Redesigning an antibody Fv against a bacterial DUF4258 protein

The surface that this antibody covered on its target, a bacterial DUF4258 domain-containing protein, combined strands, a helix and nearby loops. Aromatic and aliphatic side chains lay toward one side, under the light chain, while the heavy chain faced a stretch of charged and polar residues. All complexes described here were modeled, and every binding outcome is a prediction drawn from those models rather than a measurement.

The target sequence was: MFVNFRIVYNFNVELEIEFKVKSKLGKLISTTRGYWKIITEIKHPTIKGKQKLVMQALVDSGIIKRSSKDRDVYLYYHKLADKFLCVVTKHENGTGFLITAYFTSRIKEGDIVWTK

The starting antibody was: VH: DVQLQESGPSLVKPSQTLSLTCSVTGDSITSGDWSWIRKFPGNRLEYMGYVRSDGGAIYNPSLKSRISITRDTSKNQYYLDLNSVTTEDTATYYCANRSLDYWGQGTLVTVSA VL: DIVLTQSPATLSVTPGNSVSLSCRASQSIEPLVHWYQQKSHESPRLLIKFAMIRESGIPSRFSGSGSGTDFTLSINSVETEDFGMYFCQQRFGDIYTFGGGTKLEIK

In silico complex, binder last:
């Protein structure tokens, strides 16, 4: 079920899909409007307005690492001028969900899954 | 689609090893990670661990000294061995994929003298 | 360890009424919460993924919500087929944990 789908009885727009994109690793990554709002307003306000960049990082990161703490968690590092955008996902089957996104100057330790 | 089926004894004596088999059809076990879960009397669920596509295994720390999860890729099966069982290990045992969206039907194992 | 506390332990409801089942985590786990239903003599059935996303084939009367440490499964207009056990599950790390469950039964 990868197509945009509006829930018939849903009176809460926060359950709607904010974005869905196929990542470099072939996983269909999504998040909801409600959770995107939490990321951009509470967890990492510097990501506000950067949705397209987050989606681009999922598609075309130069370095992707697997978390040493959770084998289903992947960190997509997209190089910018003097920093990285790190997009963190949890993969399940052929799909995944956005956990968080943030800017960083450092790449965390973890197994390299992809590198250009 | 993926189907999982547990098999093994329904009765095990205390201090023995509980050994179960999960037969997987509809997918190769080398293409994914595979779990064991158990449900105690009183409806408590416990995630026991999983075997990875590369053959390594990850165990719940509460069971680490007693549990082994292995596989045989030629039979498309994976296994649970739980050593030194007590009556507290009486439970319904399920195999499932790592994502826990495909489950076997479960098999009740009673540990009794 | 992350502890999930489900309440109430038992919820009695007349079919047609709506209910909410609570799951509270000992630390923030959003969005890594799934919900499962288990009826007698059946395997657990995945209802809700990642706190809010309904699994394919699950009736629209089921919905998930919550943030931080507090999560809710809502069933709008309970049907007789909905009675059974409901479990929340955290998915941080390699080893998942389940809540103690809520039994939904006919009043």
């Amino acid at each position: 079920m990868f197509v945009n789908f509006r829930i018939v009885y849903n009176f809460n727009v926060e359950l709607e899909i904010e974005f869905k994109v196929k990542s470099k690793l072939g996983k269909l990554i999504s998040t909801t409007r409600g959770y995107w709002k939490i990321i951009t307003e509470i967890k990492h306000p510097t990501i506000k307005g950067k949705q397209k960049l987050v989606m681009q990082a999922l598609v075309d990161s130069g370095i992707i690492k697997r978390s040493s703490k959770d084998r289903d968690v992947y960190l997509y590092y997209h190089k910018l001028a003097d920093k990285f955008l790190c997009v963190v996902t949890k993969h399940e089957n052929g799909t995944g969900f956005l956990i968080t996104a943030y800017f960083t100057s450092r790449i965390k330790e973890g197994d390299i899954v992809w590198t250009k | 689609d993926v189907q999982l089926q547990e098999s093994g004894p329904s009765l095990v004596k205390p201090s023995q090893t509980l050994s179960l088999t999960c037969s997987v059809t509809g997918d190769s076990i080398t293409s994914g990670d595979w779990s064991w879960i158990r449900k105690f009397p009183g409806n408590r669920l416990e995630y026991m661990g999983y075997v990875r596509s590369d053959g390594g295994a990850i165990y719940n720390p509460s069971l680490k000294s007693r549990i082994s999860i292995t596989r045989d890729t030629s039979k498309n099966q994976y296994y649970l061995d739980l050593n030194s069982v007590t009556t507290e290990d009486t439970a319904t045992y399920y195999c499932a994929n790592r994502s826990l969206d495909y489950w076997g039907q479960g098999t009740l194992v009673t540990v009794s003298a | 360890d992350i502890v999930l506390t489900q309440s109430p332990a038992t919820l009695s409801v007349t079919p047609g009424n709506s209910v909410s089942l609570s799951c509270r985590a000992s630390q923030s786990i959003e969005p890594l919460v799934h919900w499962y239903q288990q009826k007698s003599h059946e395997s657990p059935r995945l209802l809700i993924k990642f706190a809010m996303i309904r699994e394919s084939g699950i009736p629209s009367r089921f919905s998930g919500s919550g943030s931080g440490t507090d999560f809710t499964l809502s069933i709008n207009s309970v049907e007789t087929e909905d009675f059974g056990m409901y479990f929340c599950q955290q998915r941080f790390g390699d080893i998942y944990t389940f809540g103690g469950g809520t039994k939904l039964e006919i009043k």

Numbering runs sequentially along each chain shown. Antibody residues are labeled heavy or light, and all others belong to the target. Each trial altered the running best, initially the starting antibody, and was compared with it.

Trial 1 made the light changes F50L/R54G/Y96D. Light F50 had rested against K90, E92 and F97, light R54 had no stable partner, and light Y96 only grazed D72 and K90. The variant greatly underperformed in silico and was discarded. It could not be placed reliably on the target, so its contacts were unknown. Losing the aromatic ring beside F97 may have hurt, as may adding an acid near D72, but the three changes could not be judged separately.

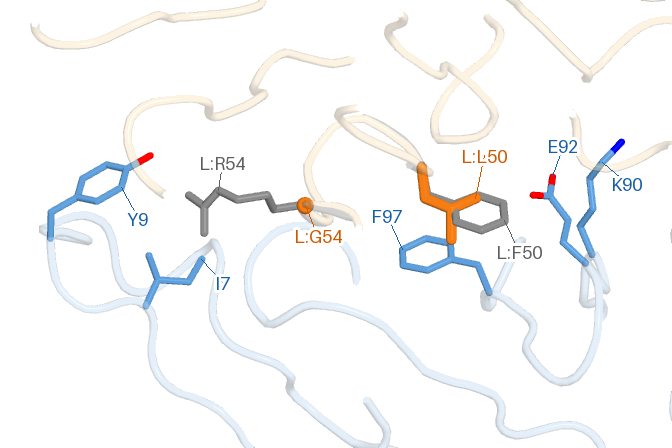
Light F50L/R54G, laid onto the earlier design's pose near target K90, E92 and F97, with old side chains in gray, new ones in orange and target residues in blue. The close-ups each come from a single predicted structure, whose polar contacts are dashed; some don't hold up in repeat predictions, and the text doesn't count them.

Trial 2 introduced light P31F/D94G. Light P31 had nestled against Y35 and F97, and light D94 lay close to the similarly charged D70. Predicted binding was sharply reduced, and the starting antibody remained the running best. No dependable binding mode emerged. Removing an acid near D70 should have relieved repulsion, but phenylalanine may have been too bulky for the proline's place, and both changes could have loosened their loops.

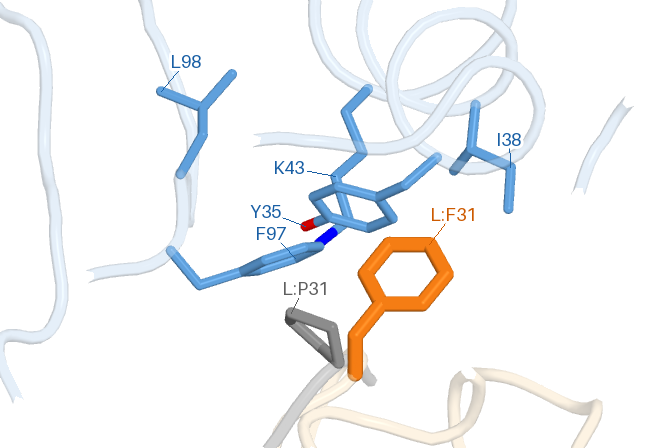
Light P31F, laid onto the earlier design's pose beside target Y35 and F97.

Trial 3 combined heavy S99R with light D94E. The serine had formed a hydrogen bond with N93, and the aspartate was the one facing D70. This design scored below the running best and was set aside. Its position on the target was uncertain. Arginine may have crowded a site suited to a small hydrogen-bonding group, while glutamate retained the negative charge near D70.

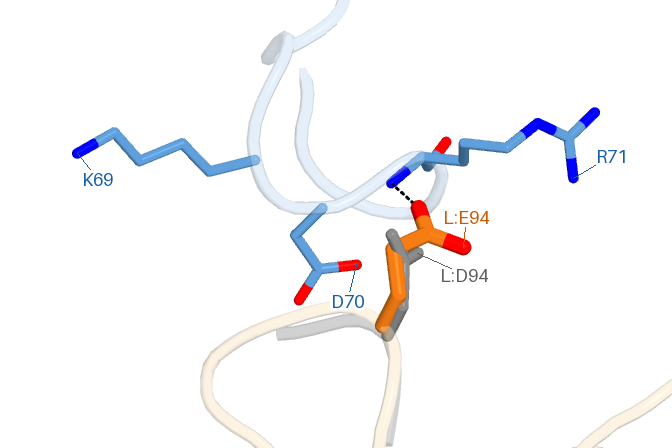
Light D94E near target K69, D70 and R71.

Trial 4 paired heavy R52K with light E30N. Heavy R52 had lain against R71 despite their shared positive charge, and light E30 had leaned on Y35. The variant was a better predicted binder and became the running best. The lysine still touched R71, with the same charge conflict, and the asparagine only brushed Y35, I38 and K43. Nearby, however, heavy D33 gained a salt bridge to R71 and heavy Y50 settled against it. The benefit may have come from this improved setting for R71, although neither change was tested alone.

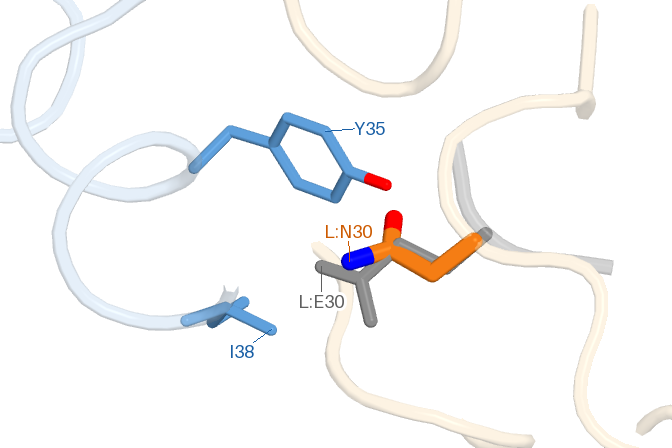
Light E30N beside target Y35 and I38.

Trial 5 tested light P31V/F92R. The proline now contacted I99 as well as Y35 and F97, whereas light F92 made only glancing contact with D70. The pair was expected to reduce affinity greatly and was dropped. The modeling yielded no trustworthy arrangement. Valine is close to proline in size and is also nonpolar, but it does not lock the backbone, so loop shape may have mattered. The new arginine could equally have contributed.

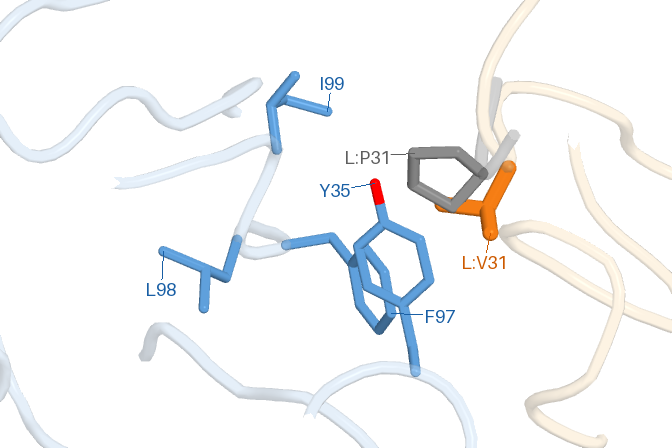
Light P31V among target Y35, F97, L98 and I99.

Trial 6 made a single change, light N30D, at the asparagine that lightly touched Y35, I38 and K43. It outperformed the running best in silico and was carried forward. The aspartate packed against Y35 and engaged K43 through both a salt bridge and a backbone hydrogen bond. Light S67, in the framework, also came to rest on I38, although heavy R98 now lay near the positive K90. Because asparagine and aspartate have nearly the same shape, the likely advantage was a negative charge placed where K43 could meet it.

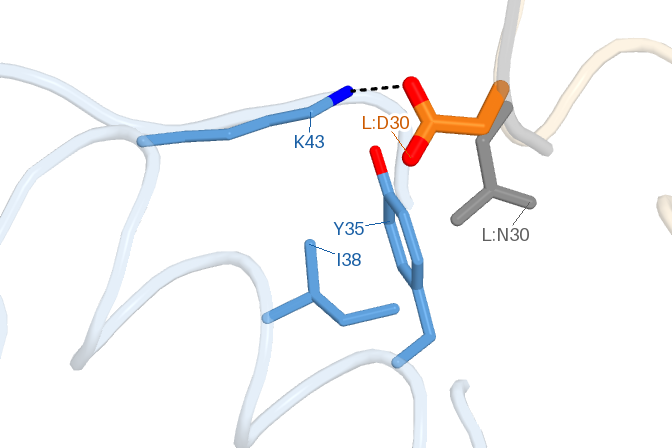
Light N30D with target Y35, I38 and K43.

Trial 7 introduced heavy D33W/Y50Q. Heavy D33 had formed a salt bridge with R71 while sitting near the acidic D72, and heavy Y50 had packed against R71. The result scored far below the running best and was not kept. No convincing complex was obtained. The changes removed both a countercharge and an aromatic neighbor from R71, and the large tryptophan may also have been hard to accommodate.

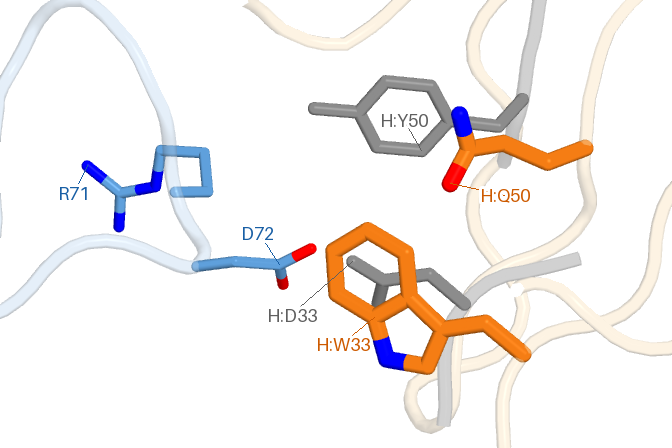
Heavy D33W/Y50Q near target R71 and D72.

Trial 8 joined heavy R98N/S99Y to light L32Y. Heavy R98 had made a salt bridge with D72 and lay near K90, heavy S99 had hydrogen-bonded to N93, and light L32 had fitted against K90 and I99. This was a much poorer predicted binder, leaving the running best in place. Its orientation could not be established. Asparagine cannot supply a countercharge for D72, and two new tyrosines may have overfilled the interface, but the share of each change was unknown.

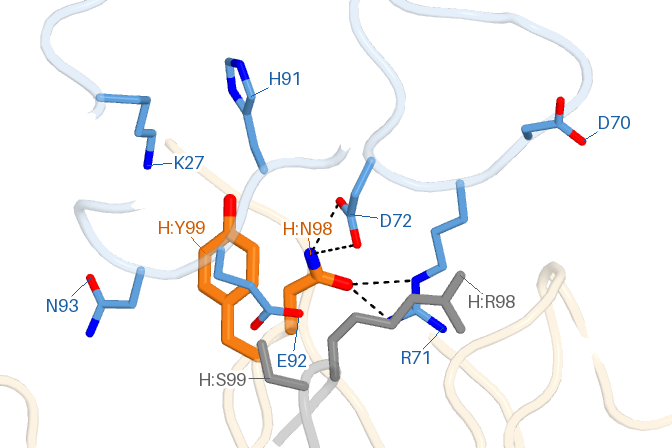
Heavy R98N/S99Y near target D72, E92 and N93.

Trial 9 made the heavy changes D33L/R98H, replacing the salt-bridge partners of R71 and D72, respectively. Predicted binding fell steeply, and the variant was rejected. Again the model offered no reliable contacts. Leucine is uncharged, and histidine is shorter than arginine and mostly neutral at physiological pH, so the two adjacent target charges were probably left without suitable partners.

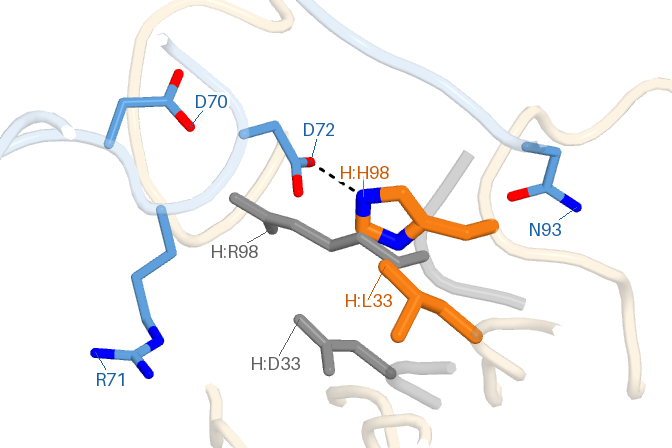
Heavy D33L/R98H near target D70, R71 and D72.

Trial 10 examined light D30E/P31I/Y96W. Light D30 had held K43 and touched Y35, light P31 had sat against Y35, F97 and I99, and light Y96 had skimmed D72 and K90. The combination underperformed by a wide margin in silico and was abandoned. It adopted no well-defined position. All three replacements kept the broad chemical character of the original but added bulk, suggesting that one or more of these sites needed a precise fit.

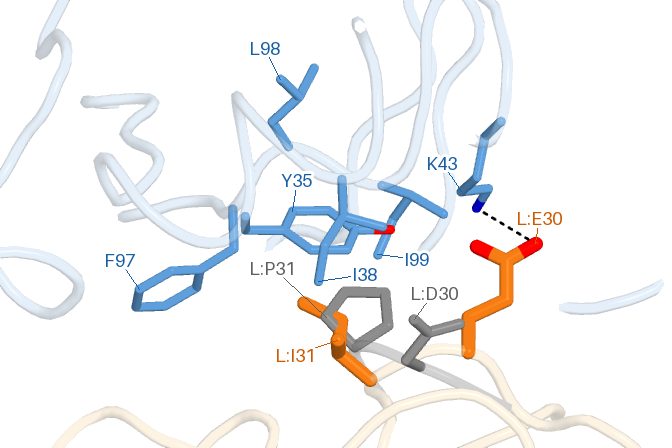
Light D30E/P31I beside target Y35, K43, F97 and I99.

Trial 11 isolated light D30E, changing only the aspartate that bridged to K43 and packed against Y35. The variant scored far below the running best, so the aspartate stayed. Glutamate touched Y35 and I38 and preserved the backbone hydrogen bond to K43, but the salt bridge was gone. So were the hydrogen bond from light H34 to E92 and the packing of light S67 on I38. One extra methylene group apparently carried the charge out of position and disturbed the wider fit. Consistent with this, the starting glutamate had also lacked the salt bridge.

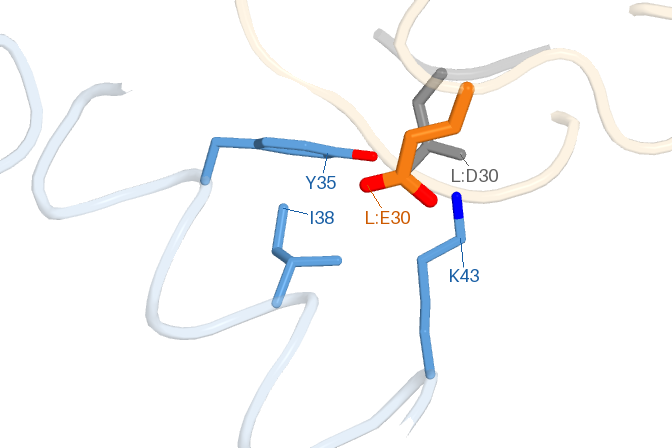
Light D30E with target Y35, I38 and K43.

Trial 12 introduced light I53L/R91K. The isoleucine had lain against T32 and F97, and the arginine had formed a salt bridge with E92 and a backbone hydrogen bond with K90. Predicted binding was improved, and this became the running best. Both new residues preserved those interactions. Elsewhere, light R54 gained a salt bridge to E16 and heavy R98 no longer lay close to K90, while the hydrogen bonds from heavy D101 to N93 and from light H34 to E92 disappeared. A small adjustment of the whole interface may have improved charge pairing, but the local contacts did not reveal which change was responsible.

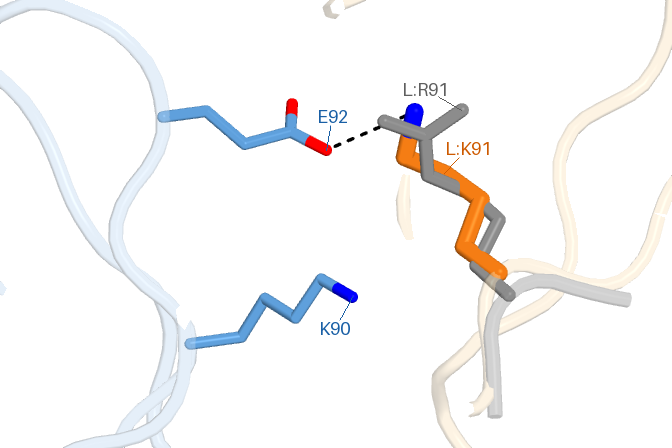
Light R91K beside target K90 and E92.

Trial 13 combined heavy S99Q with light P31L. In the running best, heavy S99 rested against E92, and light P31 still contacted Y35, F97 and I99. The design was a far poorer predicted binder and went no further. There was no credible model of its interface. Each change put a longer, more flexible side chain in place of a compact one, so crowding at either site was plausible.

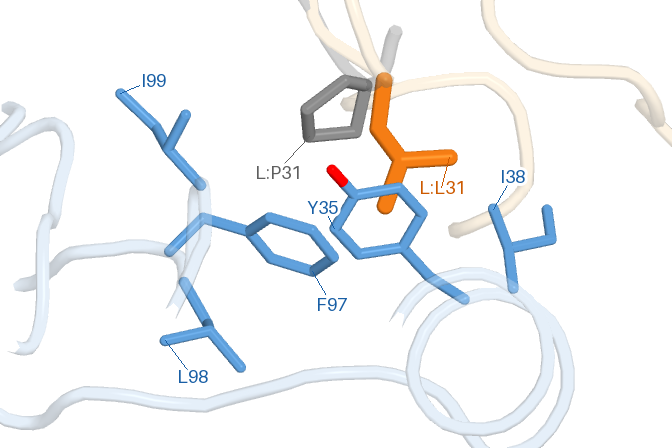
Light P31L, laid onto the earlier design's pose near target Y35, F97 and I99.

Trial 14 tested light P31N alone, replacing the proline's nonpolar surface against Y35, F97 and I99. The change was expected to reduce affinity substantially, and proline was retained. Asparagine still touched Y35 and formed a hydrogen bond to the backbone of L98, but it lost F97 and I99. Its neighbor, light D30, shifted onto I99 and gave up its Y35 packing and its backbone hydrogen bond to K43. The salt bridge from light R54 to E16 also vanished. The proline therefore seemed to fill a hydrophobic patch while holding the loop in shape, which would fit the poor predictions for its nonpolar replacements too.

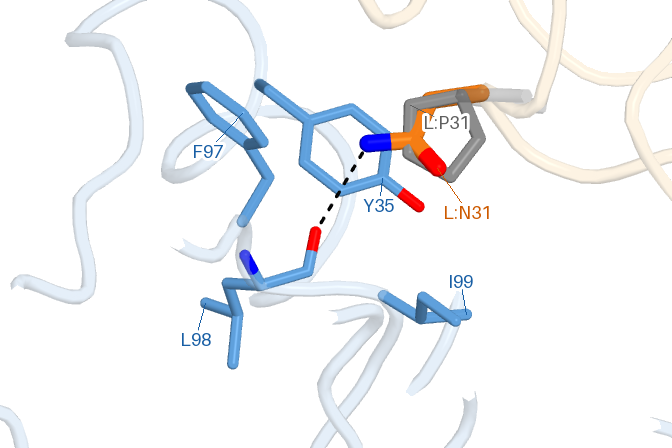
Light P31N among target Y35, F97, L98 and I99.

Trial 15 made heavy K52Y/L100Q together with light G93R. Heavy K52 had pressed against the like-charged R71, heavy L100 had no consistent target contact, and light G93 had made a backbone hydrogen bond to D70. The variant scored above the running best and replaced it. The tyrosine packed against R71 and D72 and hydrogen-bonded to D72. Heavy D54 took over the R71 salt bridge from heavy D33, heavy Y50 left R71, and light L53 gained contact with I17. The new glutamine had no steady partner, and the new arginine only grazed K90, without the bond to D70. Exchanging a repelling charge for an aromatic hydrogen-bond donor was the likeliest source of the gain, though it was not isolated.

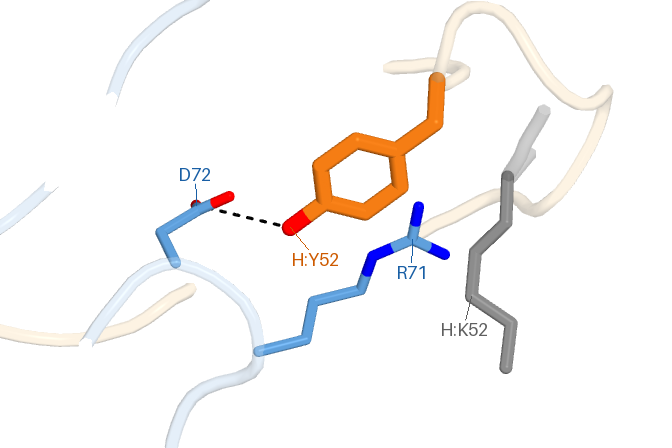
Heavy K52Y beside target R71 and D72.

Trial 16 combined heavy Y52F with light D30E/P31T. Heavy Y52 had packed against R71 and D72 and hydrogen-bonded to the latter, light D30 had contacted Y35 and bridged to K43, and light P31 had touched Y35 and F97. Predicted binding was greatly reduced, and the changes were discarded. No secure placement was found. Phenylalanine lacks the hydroxyl for the D72 bond, but its cost could not be read from this trial, since D30E had already fared badly alone and the proline was also lost.

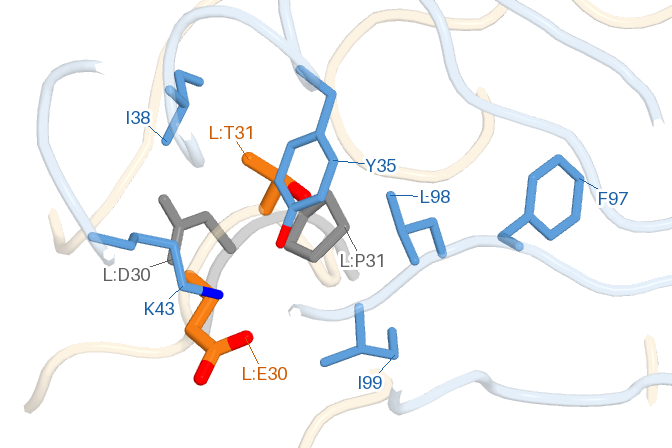
Light D30E/P31T near target Y35, K43 and F97.

The design from trial 15 was the overall best. It was a far better predicted binder than the starting antibody, and its interface was modeled with confidence. Relative to the start, it carried heavy R52Y/L100Q and light E30D/I53L/R91K/G93R.

Its sequence was: VH: DVQLQESGPSLVKPSQTLSLTCSVTGDSITSGDWSWIRKFPGNRLEYMGYVYSDGGAIYNPSLKSRISITRDTSKNQYYLDLNSVTTEDTATYYCANRSQDYWGQGTLVTVSA VL: DIVLTQSPATLSVTPGNSVSLSCRASQSIDPLVHWYQQKSHESPRLLIKFAMLRESGIPSRFSGSGSGTDFTLSINSVETEDFGMYFCQQKFRDIYTFGGGTKLEIK

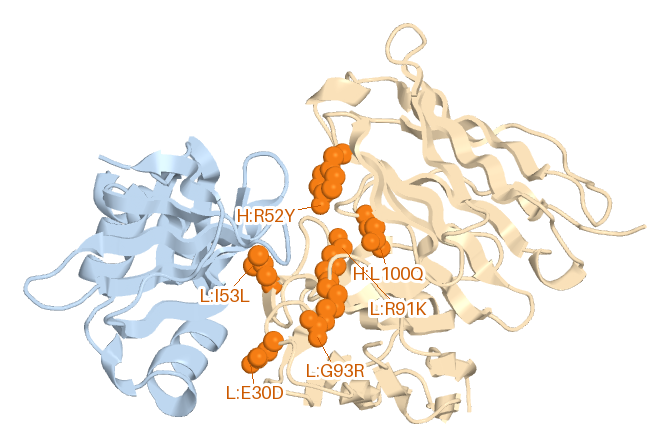
The whole final complex, with the target in pale blue, the antibody in pale orange and side chains that differ from the start as orange spheres.

Against this target, the predictions favored compact nonpolar packing flanked by accurately placed countercharges. On the light chain, that meant a rigid proline at 31 against Y35 and F97, supported by L32 against K90 and I99, F50 against F97, and L53 against I17 and T32. The preferred partner for K43 was a short acid, aspartate, at light 30. Basic side chains at light 91 and 54 paired with E92 and E16. On the heavy chain, the models favored an aromatic hydrogen-bond donor at 52 against R71 and D72, an acid at 54 for R71, an arginine at 98 for D72, and a small serine at 99, which ended up hydrogen-bonded to E92.

The clearest things to avoid, each predicted from a single change, were lengthening light D30 to glutamate and replacing light P31 with asparagine. Combined changes also argued, less directly, against any of the other replacements tried for that proline, against larger residues at heavy 99, and against removing the charged partners of R71 and D72 without supplying new ones.